Mutating a minibinder against a mosquito MOSC domain

The target is the MOSC domain of molybdenum cofactor sulfurase 2 from Culex quinquefasciatus.

Target sequence: QSDDEARTLRKSTTEIALSNQAQFLLINQASVRWLADLVPDWDDLSQEPTLESLVDRFRGNLIIDSVKPLEESSWTQLRIGPLEFSVDGPCSRCQMICIDQSSGTRTAEPLRTIAREFKGKMRFGIYLSHVKSLEGSDEKLLHCGSPLQVV

Starting binder sequence: MRLLMRLPGAAPGDPPVELVALRIEDDDDDDELTLTNIFQVPAADRDRARAILEDEARRGNAASDAVRLIDDDDDVDEDGLAVFRLERRVRRR

Predicted structure:
């Protein structure tokens, strides 16, 4: 019985998440910091999350930290290390980012603040696609610390 | 500015599961890419890292049809580091 329930829950979660993922999701730590500073009340029982734990809630697979917050909202093309990426658009967010990953506690933040700051649009982070080299197939590595340039 | 590669899930004070590289295999004229996250952890942290990466594979499985954790239970490099690979295939646009 518990196995059947566990299988059912996992299947549901997988089906929901399968519908919307791009190749890469870029999260800018400077933008998360900006957002965190605007949240007026993290609800007493949740405590304010650390920057790192809040970044983790957005589930990016590429994390950067720019000088100014929200710079990424205007980007259309990037080079990271030897690789080129095009921006597909902003990532739509839901209540999943409002769950404290260590405790499971759900609050209204940071989604409420995102909605307030972006005129009701619940978007944070940008999706990227790799731009294939015209030289044919290749295998490339990105390392922590690879430089990022906006094209 | 520079790429920061970190895996979520570390408790405050815990050593991180260090993402050291991302391999991108964009071979042939296929419509797919193979993306491989490569992690290293001290061998003492292997079980914690596996649990974290298994959770990550479940959450990431929705992004592609083939997210899997490559099993390195006995694979410890010469520096005493356990190596994990989280492989996924995604459509190229």
């Amino acid at each position: 019985q518990s196995d059947d329930e566990a299988r059912t829950l996992r299947k549901s979660t997988t089906e929901i998440a399968l519908s919307n993922q791009a190749q890469f999701l870029l999260i800018n730590q400077a933008s998360v910091r900006w957002l965190a500073d605007l949240v007026p009340d993290w609800d007493d029982l949740s405590q304010e999350p650390t920057l790192e734990s809040l970044v983790d809630r957005f589930r990016g697979n590429l994390i950067i930290d720019s000088v100014k917050p929200l710079e990424e909202s205007s980007w259309t093309q990037l080079r990271i290390g030897p690789l080129e990426f095009s921006v597909d658009g902003p990532c739509s967010r839901c209540q999943m980012i409002c769950i404290d990953q260590s405790s499971g506690t759900r609050t209204a933040e940071p989604l409420r603040t995102i909605a307030r700051e972006f005129k009701g649009k619940m978007r944070f982070g940008i999706y990227l696609s790799h731009v294939k080299s015209l030289e044919g197939s290749d295998e490339k590595l990105l390392h922590c610390g690879s430089p990022l340039q906006v094209v | 500015m520079r790429l920061l590669m970190r895996l979520p899930g570390a408790a405050p004070g815990d050593p991180p599961v260090e993402l050291v590289a991302l391999r991108i295999e964009d071979d042939d004229d296929d419509d797919e890419l193979t993306l491989t996250n490569i992690f290293q952890v001290p061998a003492a942290d292997r079980d914690r890292a596996r649990a974290i990466l298994e959770d990550e594979a479940r959450r990431g499985n929705a992004a592609s049809d083939a997210v899997r954790l490559i099993d390195d239970d006995d694979d410890v490099d010469e520096d005493g580091l356990a190596v994990f690979r989280l492989e996924r295939r995604v459509r190229r646009r």

All structures and binding outcomes here are computed predictions, not measurements.

1. Problem: R23, in the binder's first strand, lies against target E139 and L141. Suppose R23→E were introduced: what would happen to predicted binding? Solution: Probably little change, and the mutation is not kept. The pose shifts, and E23 retains L141 and forms a salt bridge with target K140. With both acidic and basic target residues nearby, either charge seems acceptable.

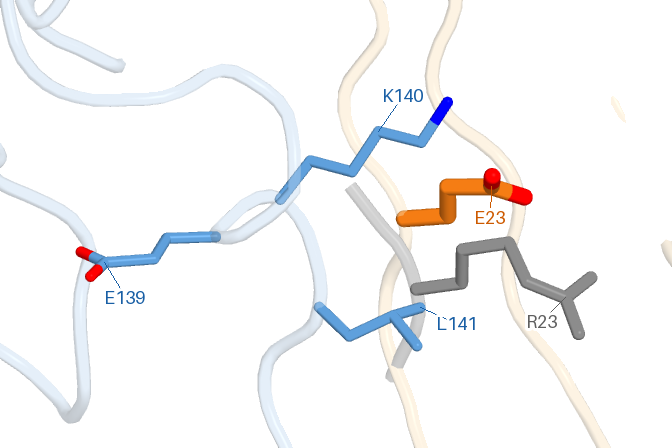
R23→E, with the old side chain gray, the new one orange, and target E139, K140 and L141 blue. Here and below, any dashes link polar atoms that lie close in one sampled model; some don't hold up in repeat predictions, and the text doesn't count them.

2. Problem: Binder loop residue L4 rests on target I63, and their backbones share a hydrogen bond. If L4→W were made, would modelled binding suffer? Solution: Yes, it is predicted to suffer, so leucine stays. The variant has no reliable pose. A broad, rigid ring may be hard to fit beside the paired backbones.

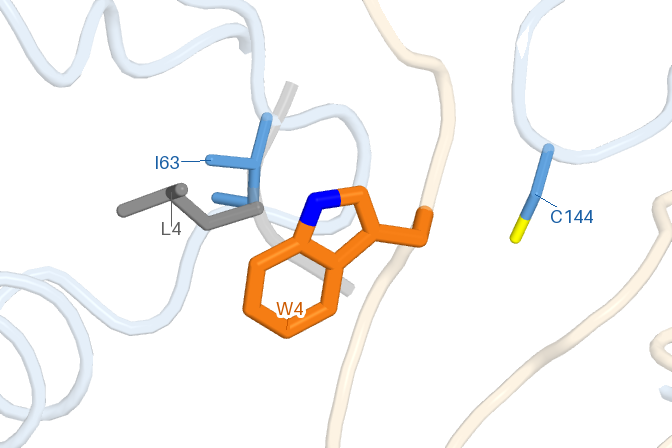
L4→W near target I63 and C144, with the old binder overlaid on the new pose.

3. Problem: Binder loop residue R2 touches target G145, while binder helix residue R59 sits near the target's own R59. With R2→T and R59→A, is the binder expected to become less sticky? Solution: No, it is predicted to be about equally sticky, and neither is kept. T2 touches target G145 and S146, and A59 removes the pairing of positive charges, with no evident net benefit.

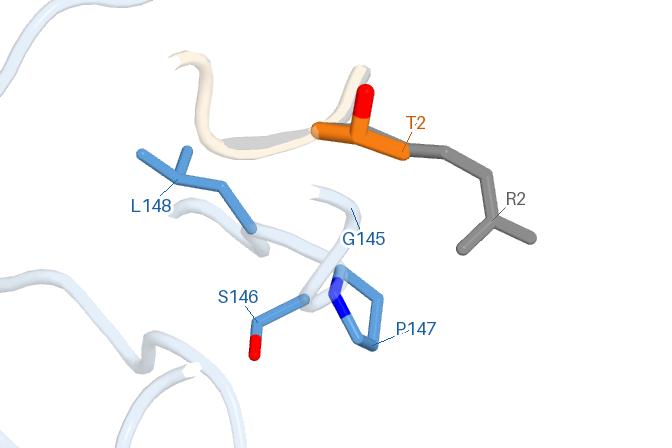
R2→T beside target G145, S146, P147 and L148.

4. Problem: Binder D26, in the first strand, hydrogen-bonds to target H130 and the D138 backbone, and touches K132. Does D26→E sacrifice predicted binding strength? Solution: No, computed strength is preserved, and D26 stays. The longer acid loses the other partners but still bonds to H130, suggesting that those lost contacts are dispensable.

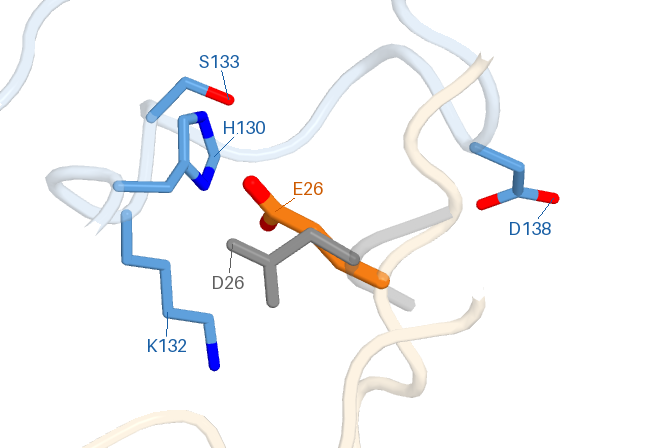
D26→E beside target H130, K132 and D138.

5. Problem: A63, in the binder's helix, grazes target L18 and Q21. What would A63→K do to modelled binding? Solution: Probably very little, so it is set aside. Lysine lies against target I16, L18 and Q21, but the pose shifts and binder R6 loses its salt bridge to target D56. Gains and losses may cancel.

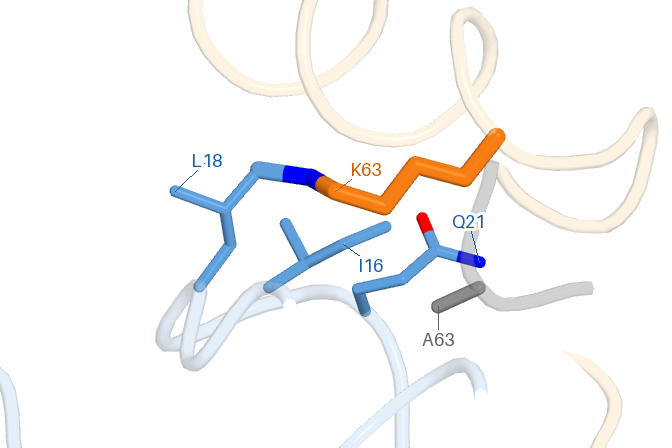
A63→K near target I16, L18 and Q21, with the old binder overlaid on the new pose.

6. Problem: Binder helix residue R58 has no lasting contact with the target. If R58→W were made, would predicted binding suffer? Solution: No, it is expected to hold steady, and R58 remains. Although the pose moves, tryptophan finds no stable partner either, probably because this position lies outside the interface.

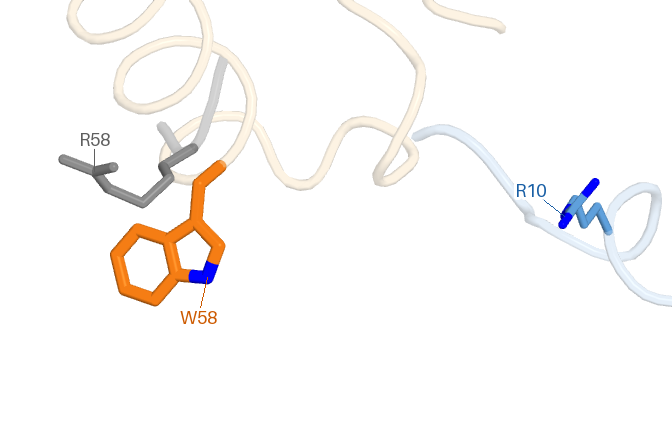
R58→W with target R10.

7. Problem: Binder I24, in the first strand, nestles against target F24, L83 and F85 and bonds to the K140 backbone. With I24→E, does the modelled binder become less sticky? Solution: Yes, it is predicted to be far less sticky, and the mutation is dropped. No dependable pose emerges. Burying a charge among these hydrophobic side chains is probably too costly.

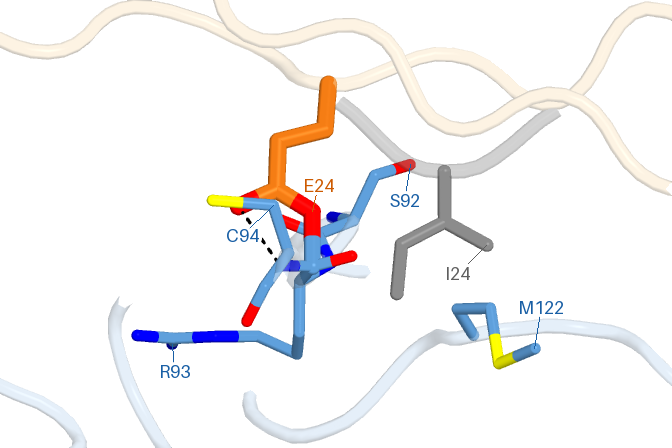
I24→E with target S92, R93, C94 and M122, the old binder overlaid on the new pose.

8. Problem: Binder helix residue A62 brushes target T14 and L18. Does A62→M sacrifice computed strength? Solution: No, predicted strength is preserved, and alanine stays. In a shifted pose, methionine only skims target S19 and N20, apparently finding no pocket to fill.

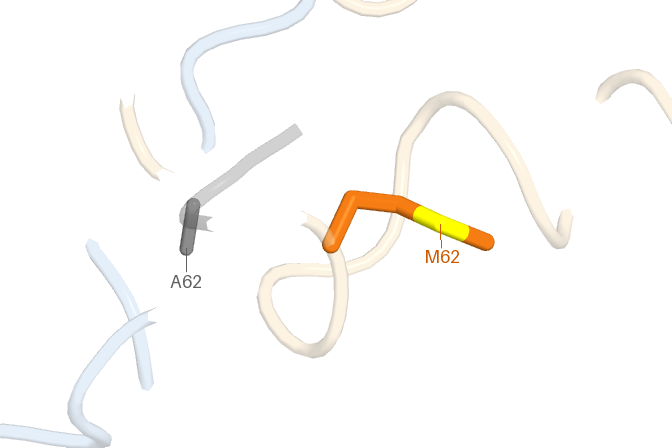
A62→M, with the old binder overlaid on the new pose and no target residue close enough to draw.

9. Problem: Suppose the binder's loop received R2→Y, replacing the arginine that touches target G145. What would happen to predicted binding? Solution: Probably little, and it is not adopted. Tyrosine touches target G145 and P147, while binder R6 loses its salt bridge to target D56. Position 2 appears tolerant of quite different side chains.

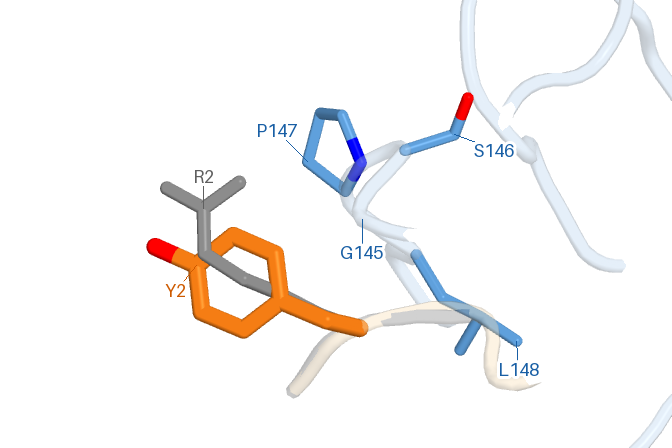
R2→Y beside target G145, S146, P147 and L148.

10. Problem: Binder loop residue S64 lightly touches target L18. Would modelled binding suffer with S64→G? Solution: No, it is predicted to hold steady, and serine remains. The binder repositions, leaving glycine just within reach of target N20. The serine hydroxyl seems to contribute little.

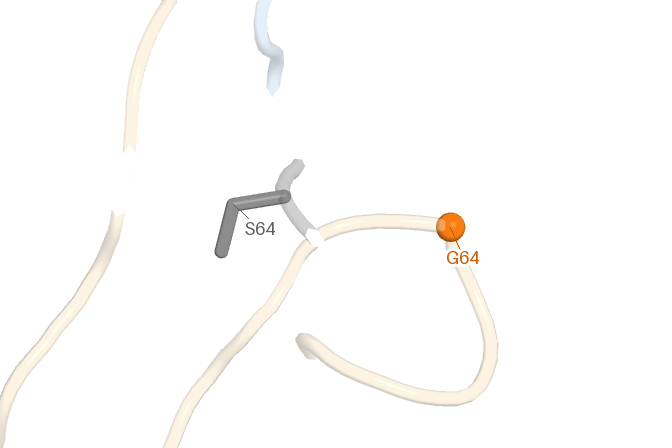
S64→G, with the old binder overlaid on the new pose and no target residue near enough to show.

11. Problem: Binder D27, in the first strand, makes glancing contact with target K132 and S137. With D27→V, is the binder expected to become less sticky? Solution: No, it is predicted to become far stickier, making this the best design so far. Valine itself only grazes K132, but the pose shifts: binder M5 gains target L62 and L142, and binder R6 pairs backbones with target N61. Valine favors strands and may steady this one, though its own contacts do not explain the gain.

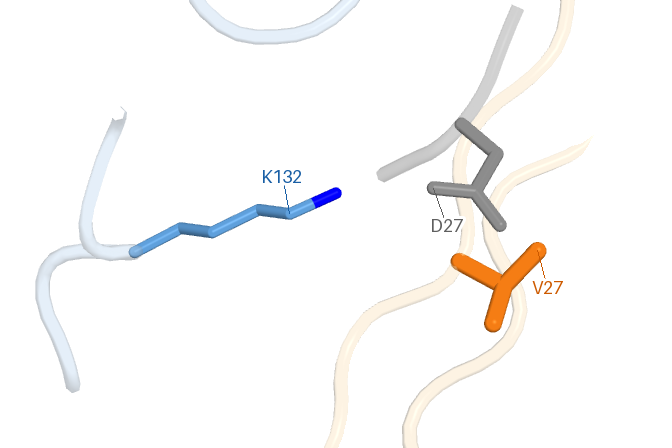
D27→V near target K132, with the old binder overlaid on the new pose.

12. Problem: Binder strand residue L22 touches target F24 and L142 and bonds to the L142 backbone, while binder helix residue G60 brushes target Q21. Does L22→W with G60→L sacrifice predicted strength? Solution: Yes, computed strength falls far below the best design so far, and both are discarded. W22 adds target N61 and L62, and L60 grazes target R59, but the pose moves and binder M5 and R6 lose contacts. The large ring may crowd that loop, although neither mutation is tested alone.

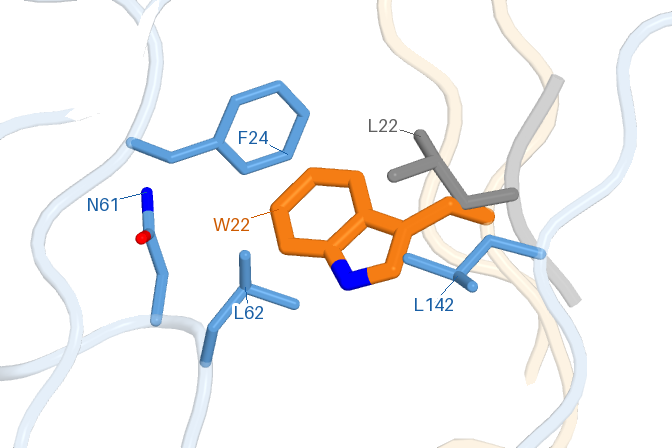
L22→W among target F24, N61, L62 and L142.

13. Problem: In the binder's opening loop, M1 touches target I64 and L148, and M5 touches target L62, L142, H143 and C144. Suppose M1→K and M5→I were introduced: how would modelled binding respond? Solution: It would probably weaken greatly, so both methionines stay. The binder cannot be placed with confidence. A charge on a hydrophobic patch, a stiffer branched side chain at position 5, or both could be responsible.

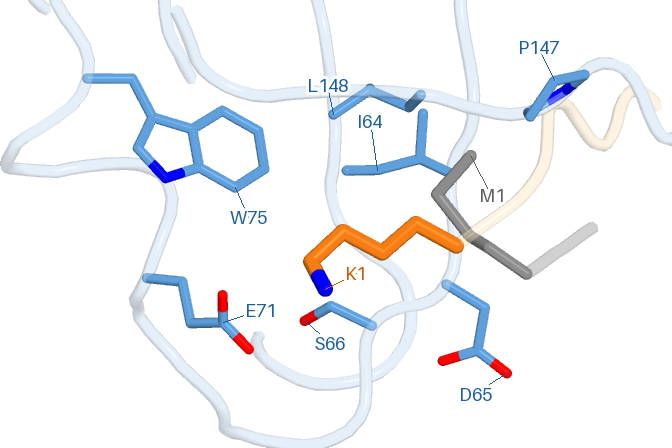
M1→K with target residues including I64, S66, W75 and L148.

14. Problem: Binder loop residue L3 sits against target L62, I80 and L142 and bonds to the G145 backbone. If L3→Q were made, would predicted binding suffer? Solution: Yes, it is expected to suffer, and the variant is dropped. Glutamine leaves the hydrophobic cluster and pairs backbones with target D65, while binder L4 loses target I63. The polar amide probably suits this greasy site poorly, displacing the loop.

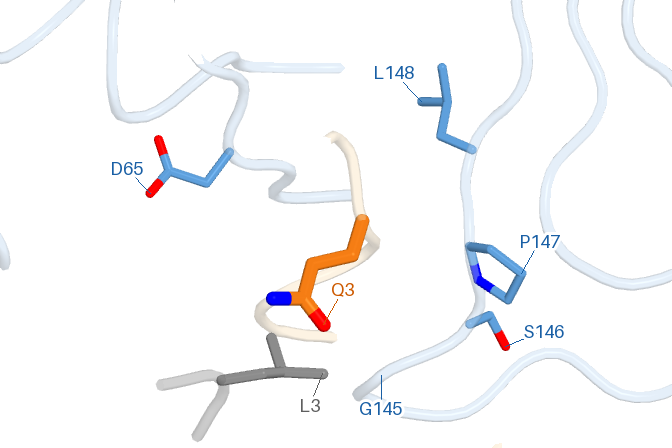
L3→Q near target D65 and G145 to L148, with the old binder overlaid on the new pose.

15. Problem: With L3→M, replacing that same binder leucine against target L62, I80 and L142, does the modelled binder become less sticky? Solution: No, it is predicted to be stickier, and becomes the best design so far. Methionine keeps L62, I80 and the G145 backbone bond, and trades L142 for target I64. Its flexible, nonpolar chain may adapt well to the cluster.

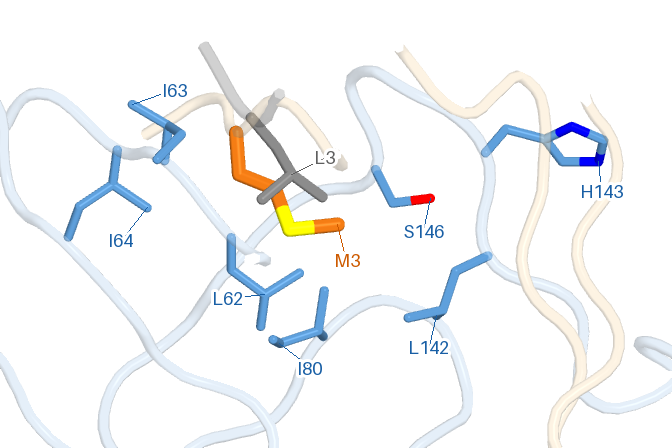
L3→M among target L62, I64, I80 and L142.

16. Problem: Binder M3 now touches target L62, I64 and I80, and binder strand residue L22 touches target F24 and L142. Does M3→L with L22→I sacrifice computed strength? Solution: No, predicted strength improves, and both are carried forward. L3 touches only L62, while I22 keeps F24 and the backbone bond to L142. Because position 3 reverts, only L22→I separates this design from variant 11, which points to isoleucine as the source of the gain. Its preference for strands may help, since the contacts offer no clear explanation.

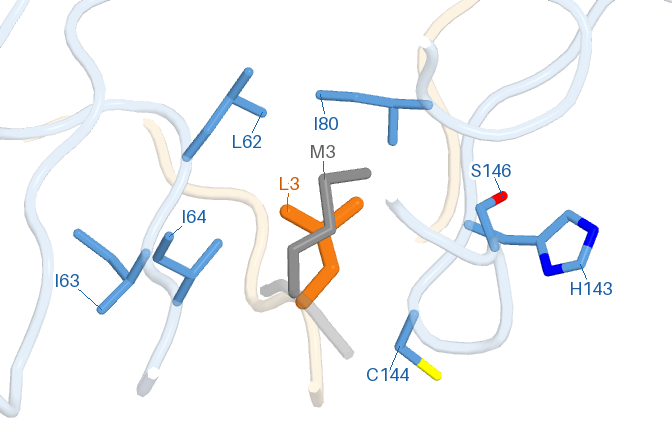
M3→L near target L62, I63, I64 and I80.

17. Problem: Binder L4 lies along target I63, and N37, in the binder's second strand, touches target F24. Suppose L4→R and N37→S were introduced: what would happen to predicted binding? Solution: Probably little change, so neither is kept. R4 preserves the I63 contact and backbone bond, adding a hydrogen bond to target Q29 and a salt bridge with target E52. S37 scarcely reaches F24. Flexible arginine seems to fit where tryptophan does not, though the two mutations may offset each other.

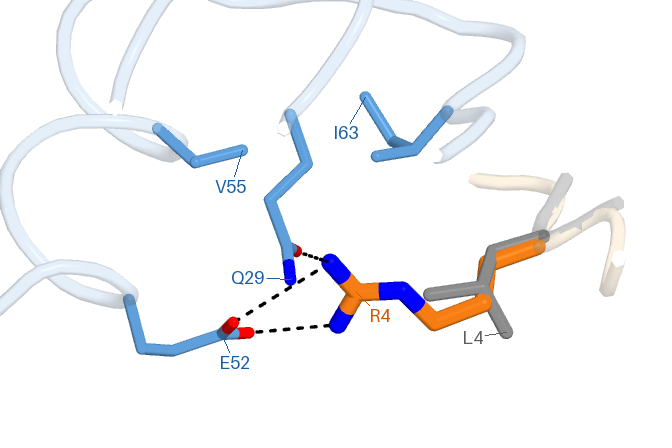
L4→R beside target Q29, E52, V55 and I63.

The best design overall is variant 16, which differs from the start by L22→I and D27→V and is predicted to bind far better.

Final binder sequence: MRLLMRLPGAAPGDPPVELVAIRIEDVDDDDELTLTNIFQVPAADRDRARAILEDEARRGNAASDAVRLIDDDDDVDEDGLAVFRLERRVRRR

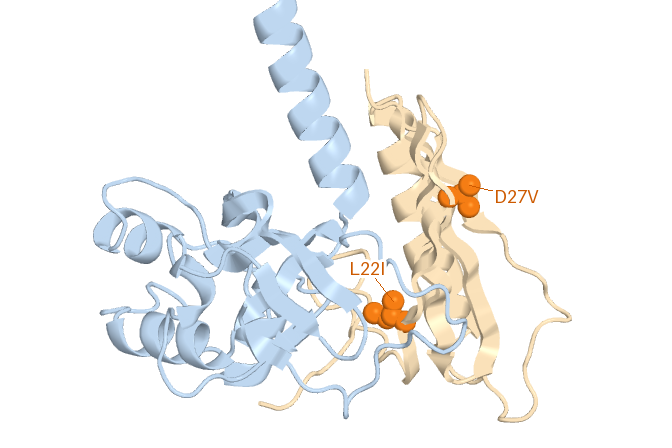
The final complex, with the target pale blue, the binder pale orange and side chains that differ from the start as orange spheres.

The predictions favor a binder that grips hydrophobic target surface with its opening loop and first strand. In the loop, they favor leucine or methionine at position 3 against target L62, and retaining M1 near target I64 and L148 together with M5 near target L142. Binder positions 4 and 6 supply backbone bonds to target I63 and N61. In the strand, they favor branched, nonpolar residues: I22 on target F24, I24 against target F24, L83 and F85, and valine at position 27 despite its scant contact.

They disfavor polar or charged replacements at binder positions 3 and 24, tryptophan at position 4, and possibly bulk at 22. Mutations at peripheral positions such as 2, 23 and 62 to 64 bring no predicted benefit, even when they add contacts.